A binder at this site has to cover a largely nonpolar stretch of helices while also satisfying the acidic side chains and exposed backbone beside it. The surface belongs to a resolvase/invertase-type recombinase catalytic domain-containing protein from Nocardia, and the binder is a nanobody.

Target sequence: MTTVRAYGIVRSDLSGDDTELDAARVRDLSGRHGFDLCAVRIEHGDADFGLLLATLAPSHITALIVPTVAHLSGWLDAVRQDACVWTLRPAGCWPRLDAPSAVAEFIPAGSA

Starting nanobody: QVQLQESGGGLVQAGGSLRLSCAASGRTGSYLGTGWYRQAPGKEREFVATILSNGGTYYADSVKGRFTISRDNAKNTVYLQMNSLKPEDTAVYYCAAVFAERNPATGRYRLLRYWGQGTQVTVSS

Structure prediction before any mutation:
């Protein structure tokens, strides 16, 4: 069986005192979906996400998990070229841009 | 538009060496890095190595210690030095360059990937 490989990103300048809690919630989301979570990166500010994202496809990462889309600093659509994006707030998923359901921008958690 | 041209492939005996070159022309957006991939007949294309614009390098486990990726900025060329070659390294090798572009209307970024045409590497025992 092919396990989804995932990365987590938490910006400490956005999560503040909740940084460790948000990181724990990212790990919990990955565990609940059975993802192979390669790392959770804690970044201060909007580090050069372009360089990180250039490594995702070579690493076969197809899911990225963040507390909110703001943690991606305008890179949501770039990530969605290779991976779906799960958020904690609101809870749900942004599908890959090439997915058959790409017309739907966001799929809330608990949606049938 | 960006164009990539691979060269340096060929036939080599097991234990031998080859150096692949990926020469780039043209420009777009902000350069992020160049990688090498390979595809053997009947298999999916697999990652081999990448070098990022900041100089960081990454390798597939199957090639660590045998292959080295490098960049010559003056020639706008990325190299893959392949040592201790094995028959299982036989494949068409492709380079790919990745750029970032910001959409001025939305402020959102996208990744642009450009691929070369491939160069054959054949390792005989």
């Amino acid at each position: 069986m092919t396990t989804v490989r995932a990365y987590g990103i938490v910006r400490s300048d956005l999560s503040g005192d909740d940084t460790e809690l948000d990181a724990a919630r990212v790990r919990d989301l990955s565990g609940r979906h059975g993802f192979d979570l390669c790392a959770v990166r804690i970044e201060h500010g909007d580090a050069d996400f372009g360089l990180l994202l250039a490594t995702l496809a070579p690493s076969h990462i197809t899911a990225l998990i963040v507390p909110t889309v703001a943690h991606l600093s305008g890179w949501l659509d770039a990530v969605r070229q290779d991976a779906c994006v799960w958020t904690l707030r609101p809870a749900g998923c942004w599908p890959r841009l090439d997915a058959p359901s790409a017309v739907a921008e966001f799929i809330p958690a608990g949606s049938a | 538009q960006v164009q990539l041209q691979e060269s340096g492939g060929g036939l080599v005996q097991a234990g031998g060496s080859l150096r692949l070159s990926c020469a780039a022309s043209g420009r777009t957006g902000s350069y992020l890095g160049t990688g090498w991939y390979r595809q053997a007949p009947g298999k999916e294309r697999e990652f081999v190595a990448t070098i990022l614009s900041n100089g960081g390098t990454y390798y597939a486990d199957s090639v660590k210690g045998r292959f080295t990726i490098s960049r010559d900025n003056a020639k706008n060329t990325v190299y893959l030095q392949m040592n201790s070659l094995k028959p299982e390294d036989t494949a068409v090798y492709y380079c790919a360059a990745v750029f970032a572009e910001r959409n001025p209307a939305t402020g959102r970024y996208r990744l642009l990937r450009y691929w070369g045409q491939g160069t054959q590497v054949t390792v005989s025992s």

Residues are numbered sequentially along each chain, without an antibody numbering scheme. All structures are computed, as is every verdict on whether an edit strengthens, weakens or maintains binding; nothing is measured.

In the starting model, nanobody residues L32, F47, L52, N54 and Y58 lie against the target's helical stretch from G50 to P58. CDR3 mainly covers the segment from the target's loop residue G74 to D82, mixing nonpolar contact with hydrogen bonds and salt bridges. Each candidate is made from, and compared with, the best design so far, called the template.

R110→K, in CDR3, leaves predicted binding about the same. Arginine only grazes the target's A78 and Q81, and lysine does likewise. Exchanging one long cationic side chain for another probably matters little at such a peripheral position, and the starting design remains the template.

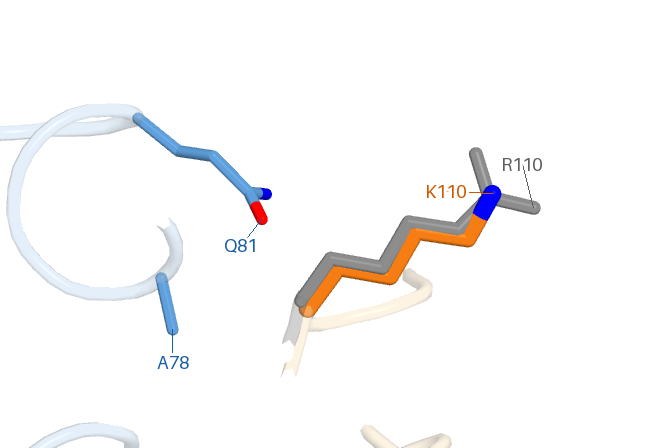
R110→K beside target A78 and Q81, with the old side chain gray, the new one orange and target residues blue. In every panel, a dashed line is a polar contact in that particular model; only those that persist from model to model count as bonds in the text.

Y109→V, also in CDR3, comes out about level in the prediction. Like tyrosine, valine rests against the target's G74 and W75 and forms a backbone-to-backbone hydrogen bond with G74. The corresponding bond to A78 disappears, while nanobody R102 gains a salt bridge to target D46. These changes may offset each other. The template keeps tyrosine.

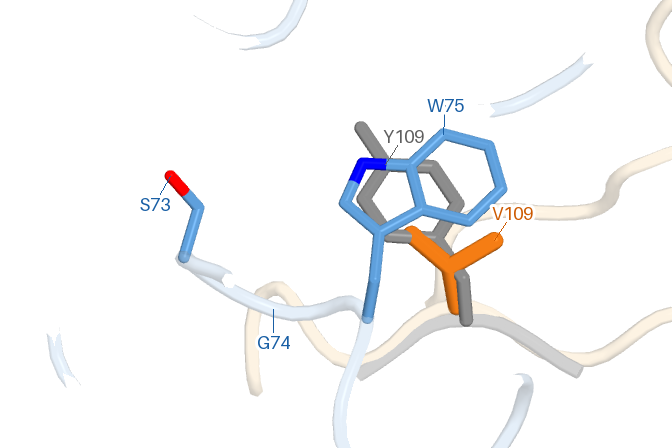
Y109→V with target S73, G74 and W75.

V98→L, near the start of CDR3, is predicted to boost binding. Valine has no consistent contact with the target, whereas leucine, longer by one carbon, reaches the target's A54. Covering that alanine's methyl group with a hydrocarbon side chain plausibly explains the gain. This candidate becomes the template.

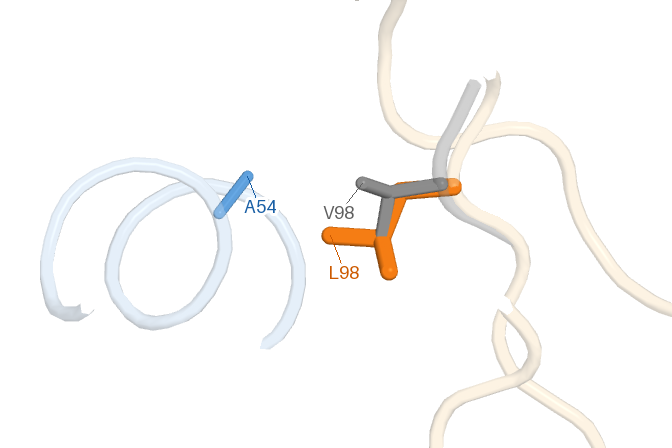
V98→L with target A54.

With L111→N in CDR3, the candidate is inferior by the score. The backbone hydrogen bond from this position to target Q81 survives, but leucine's contact with target A78 is lost. A shorter, polar amide seems a poor substitute for hydrocarbon against this part of the helix, and leucine stays.

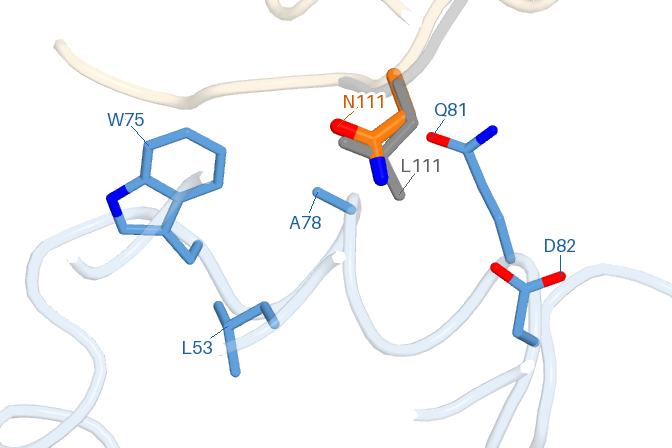
L111→N among target L53, W75, A78, Q81 and D82.

Y109→R is predicted to impair binding. Arginine preserves the backbone hydrogen bonds to the target's G74 and A78 and still lies against W75, but it no longer packs against G74. Elsewhere, nanobody L111 loses its contact with target A78, and nanobody R113 its salt bridge to target D82. The edit appears to disturb the seating of the neighboring CDR3 residues, and it is dropped.

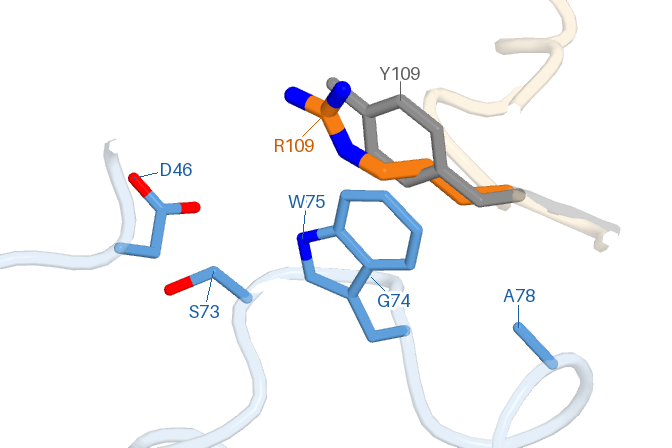
Y109→R with target D46, S73, G74, W75 and A78.

The candidate carrying A100→L in CDR3 is far less likely to bind, by the model. In the template, alanine's methyl group sits against the target's W75. With leucine, the model cannot place the nanobody reliably, so there are no new contacts to interpret. One reasonable inference is that the space beside the indole ring is too tight for the larger side chain. Alanine is retained.

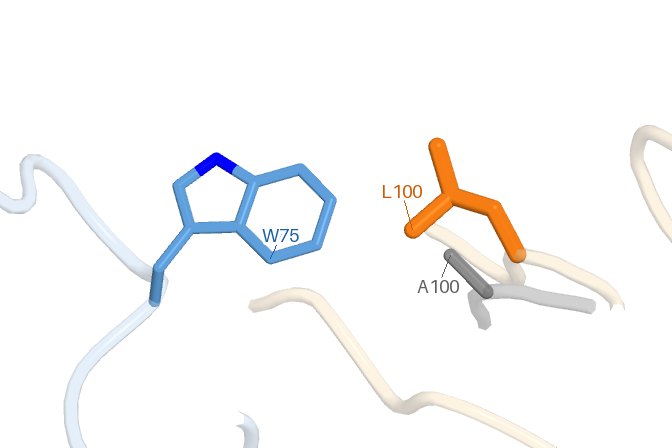
A100→L with target W75.

Y58→I, in CDR2, comes out ahead in the prediction. Both side chains lie against the target's T55, so the contacts alone do not explain the difference. A compact, branched hydrocarbon may fit against threonine's methyl group better than a broad phenol ring does. I58 joins L98 in the template.

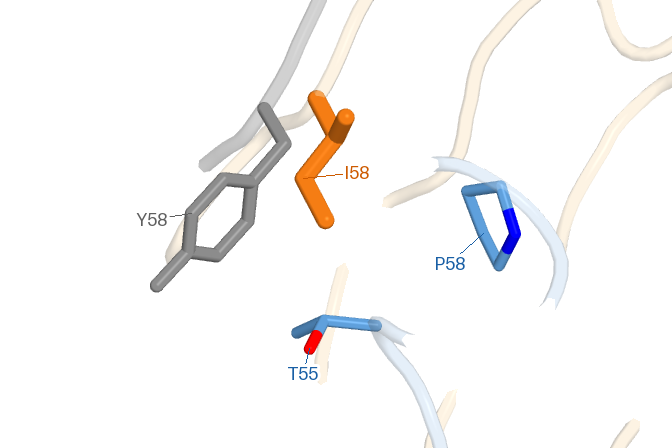
Y58→I with target T55 and P58.

N54→D, also in CDR2, is superior by the score. Aspartate has nearly the shape of asparagine and touches the same target residue, L51. Its negative charge finds no salt-bridge partner, and a leucine neighbor offers no obvious reason to prefer an acid, so the cause remains unclear. The template now carries D54, I58 and L98.

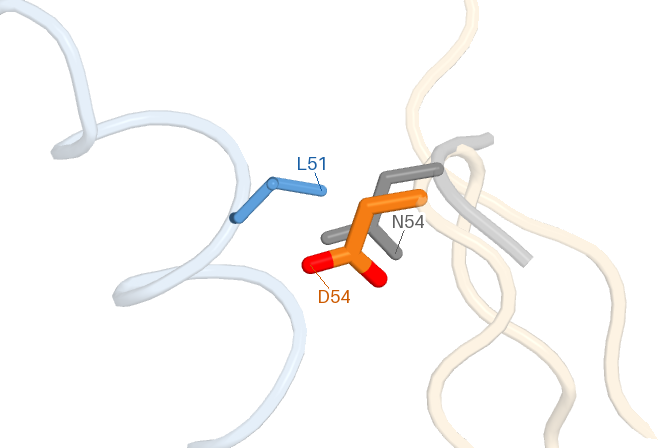
N54→D with target L51.

Y109→R, made on this updated template, comes out far behind in the prediction. Arginine keeps the backbone hydrogen bond to target G74 and the contact with W75, and adds a hydrogen bond to the backbone of target S73. As before, it gives up tyrosine's packing against G74. The new polar contact apparently does not compensate, although these small changes hardly account for so large a penalty. Tyrosine stays.

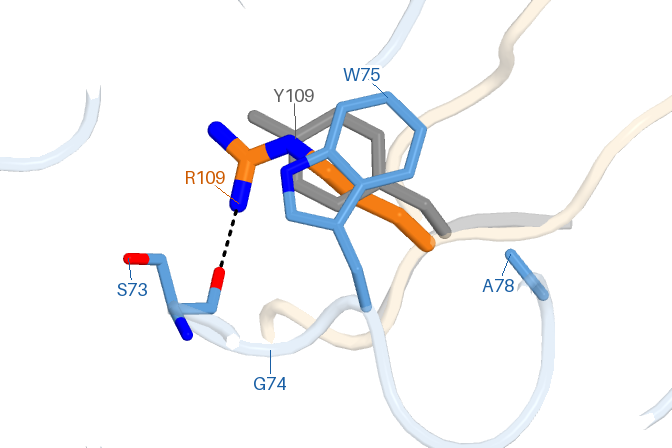
Y109→R with target S73, G74, W75 and A78.

R108→S, in CDR3, is predicted to diminish binding. Arginine forms a salt bridge with the target's D77, whereas the short, neutral serine merely brushes target G74. Losing the charge pair is the likely cost, since serine has neither the reach nor the charge to replace it. The edit is not carried forward.

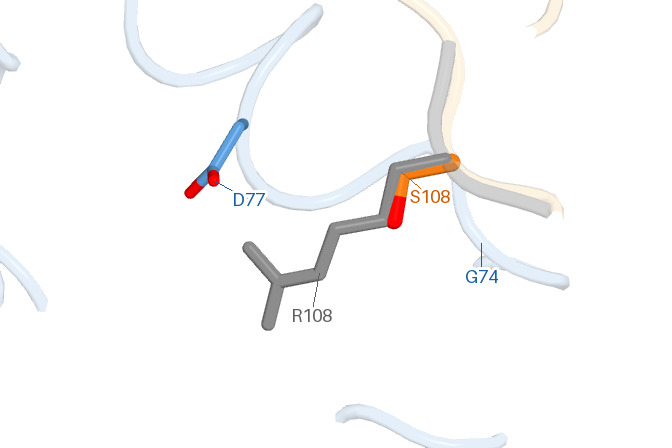
R108→S with target G74 and D77.

By the model, L52→R in CDR2 makes the nanobody less likely to bind. Leucine only skims the target's L51, A54 and T55. Arginine settles more firmly against L51, and nanobody L111 gains contact with target L53, so a shortage of contact is not the evident problem. A long, charged side chain may simply be hard to accommodate over this mostly nonpolar helix face. The template is unchanged.

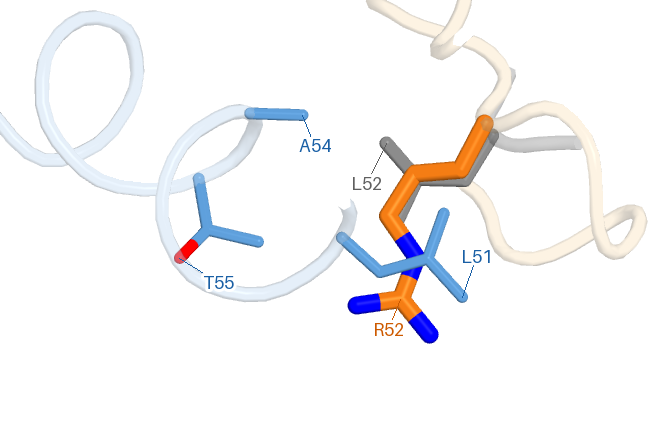
L52→R with target L51, A54 and T55.

L111→I falls behind the template in the prediction. The backbone hydrogen bond to target Q81 persists, but the side chain now meets target L53 instead of A78. Isoleucine is as large and about as hydrophobic as leucine, but branches closer to the backbone. Since asparagine also loses A78, the position seems to need leucine's particular shape to cover that alanine, and leucine is kept.

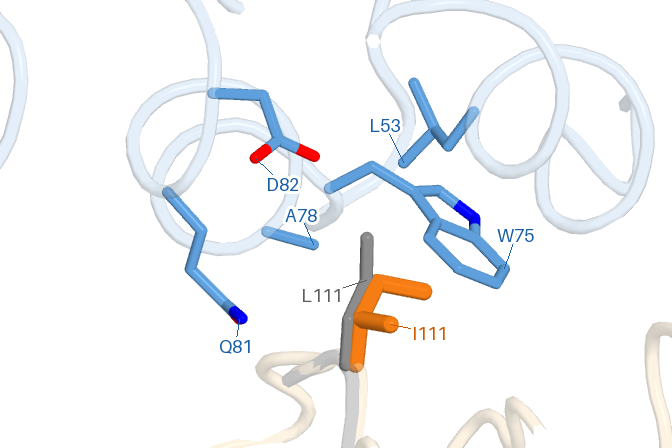
L111→I among target L53, W75, A78, Q81 and D82.

R113→T, toward the end of CDR3, is inferior by the score. The salt bridge from arginine to the target's D82 disappears, and threonine makes no lasting contact in its place. As at nanobody position 108, the result suggests that a long cationic side chain is useful opposite an aspartate of this helix. Arginine remains.

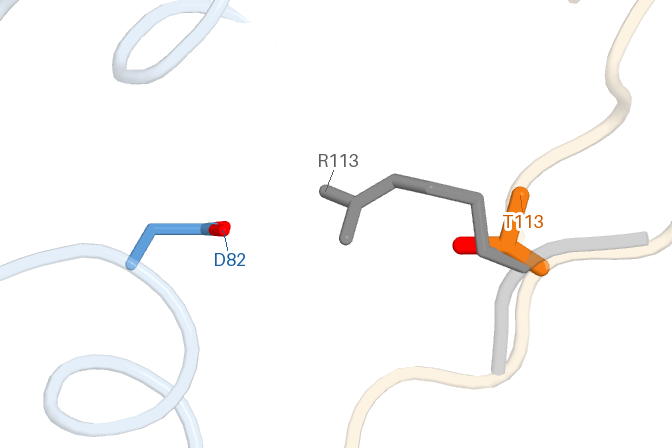
R113→T with target D82.

In CDR1, L32→F is predicted to impair binding. Leucine lies over the target's G50, and phenylalanine keeps that contact while extending to L51. The contacts give no clear reason for the decline, though a rigid ring may sit less comfortably than leucine on the helix backbone that glycine leaves exposed. The candidate is set aside.

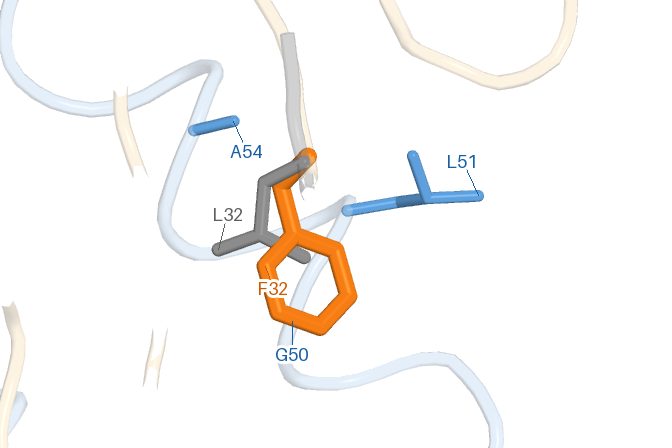
L32→F with target G50, L51 and A54.

Y109→I is far inferior by the score. Isoleucine retains the packing against target G74 and W75 and the backbone hydrogen bond to G74, and even adds a backbone bond to target A78. These contacts do not explain the outcome. Nor can the missing aromatic ring be the whole reason, because valine is tolerated here, albeit on the starting design. The template keeps Y109.

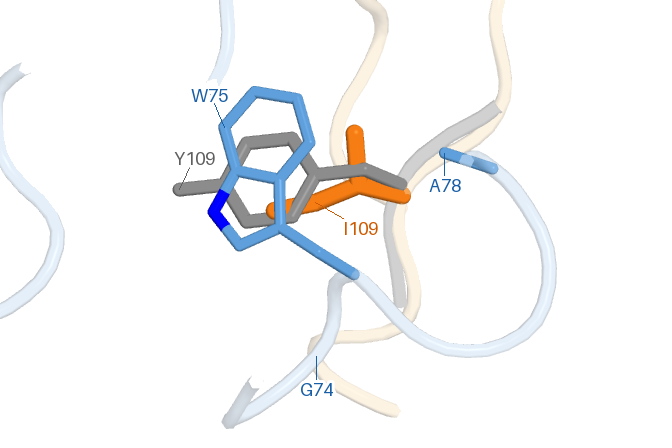
Y109→I with target G74, W75 and A78.

L52→W is predicted to diminish binding sharply. Where leucine makes only light contact, tryptophan spreads across the target's L51, A54, T55 and P58. Meanwhile nanobody F47, I58 and L98 lose their contacts with target P58, T55 and A54, respectively. The bulky indole probably wedges its neighbors away from the helix, which, together with the arginine result, suggests limited room at this position. The edit is rejected.

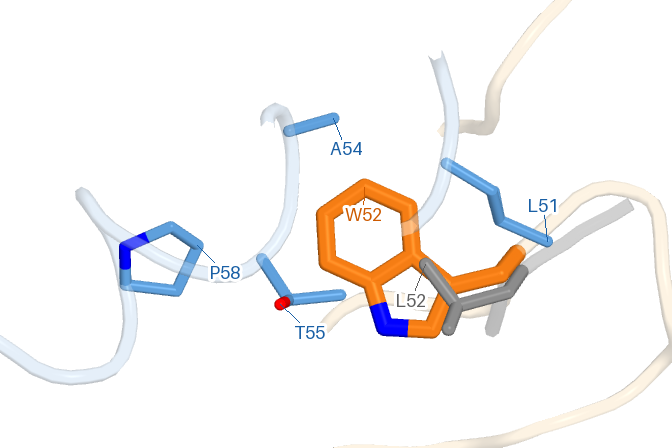
L52→W with target L51, A54, T55 and P58.

The best design of the series combines N54→D, Y58→I and V98→L. It comes out far ahead of the starting nanobody in the prediction, and its interface is modelled with confidence.

Final nanobody: QVQLQESGGGLVQAGGSLRLSCAASGRTGSYLGTGWYRQAPGKEREFVATILSDGGTIYADSVKGRFTISRDNAKNTVYLQMNSLKPEDTAVYYCAALFAERNPATGRYRLLRYWGQGTQVTVSS

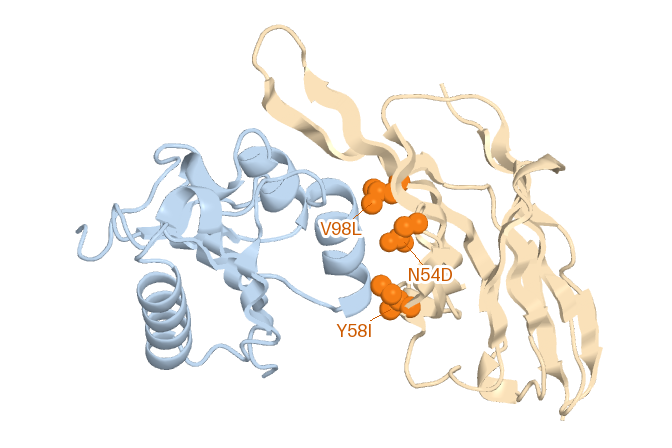
The whole final complex, with the target pale blue, the nanobody pale orange and the side chains that differ from the start as orange spheres.

Along the target's stretch from G50 to P58, the predictions favor a mostly nonpolar surface whose side chains leave room for one another. Nanobody L32 covers target G50, L98 reaches A54, and I58 lies against T55 and P58. Nanobody F47 and T50 also meet P58, though neither is varied here. Aspartate is preferred to asparagine at nanobody position 54, beside target L51, for reasons the contacts do not reveal.

Along the target's segment from G74 to D82, the predictions favor a closely fitted CDR3. That means a small alanine at position 100 against target W75, leucine at 111 over A78, and arginines at 108 and 113 paired with D77 and D82. The backbones of nanobody residues 109 and 111 supply hydrogen bonds to target G74 and Q81. Tyrosine is the safest choice at 109, while the peripheral position 110 accepts lysine as readily as arginine.

The predictions disfavor larger side chains at nanobody positions 32, 52 and 100, arginine or isoleucine at 109, asparagine or isoleucine at 111, and short neutral replacements for the salt-bridging arginines. On this target, touching more residues is a poor guide to predicted binding, especially when the added bulk displaces neighbors that already fit.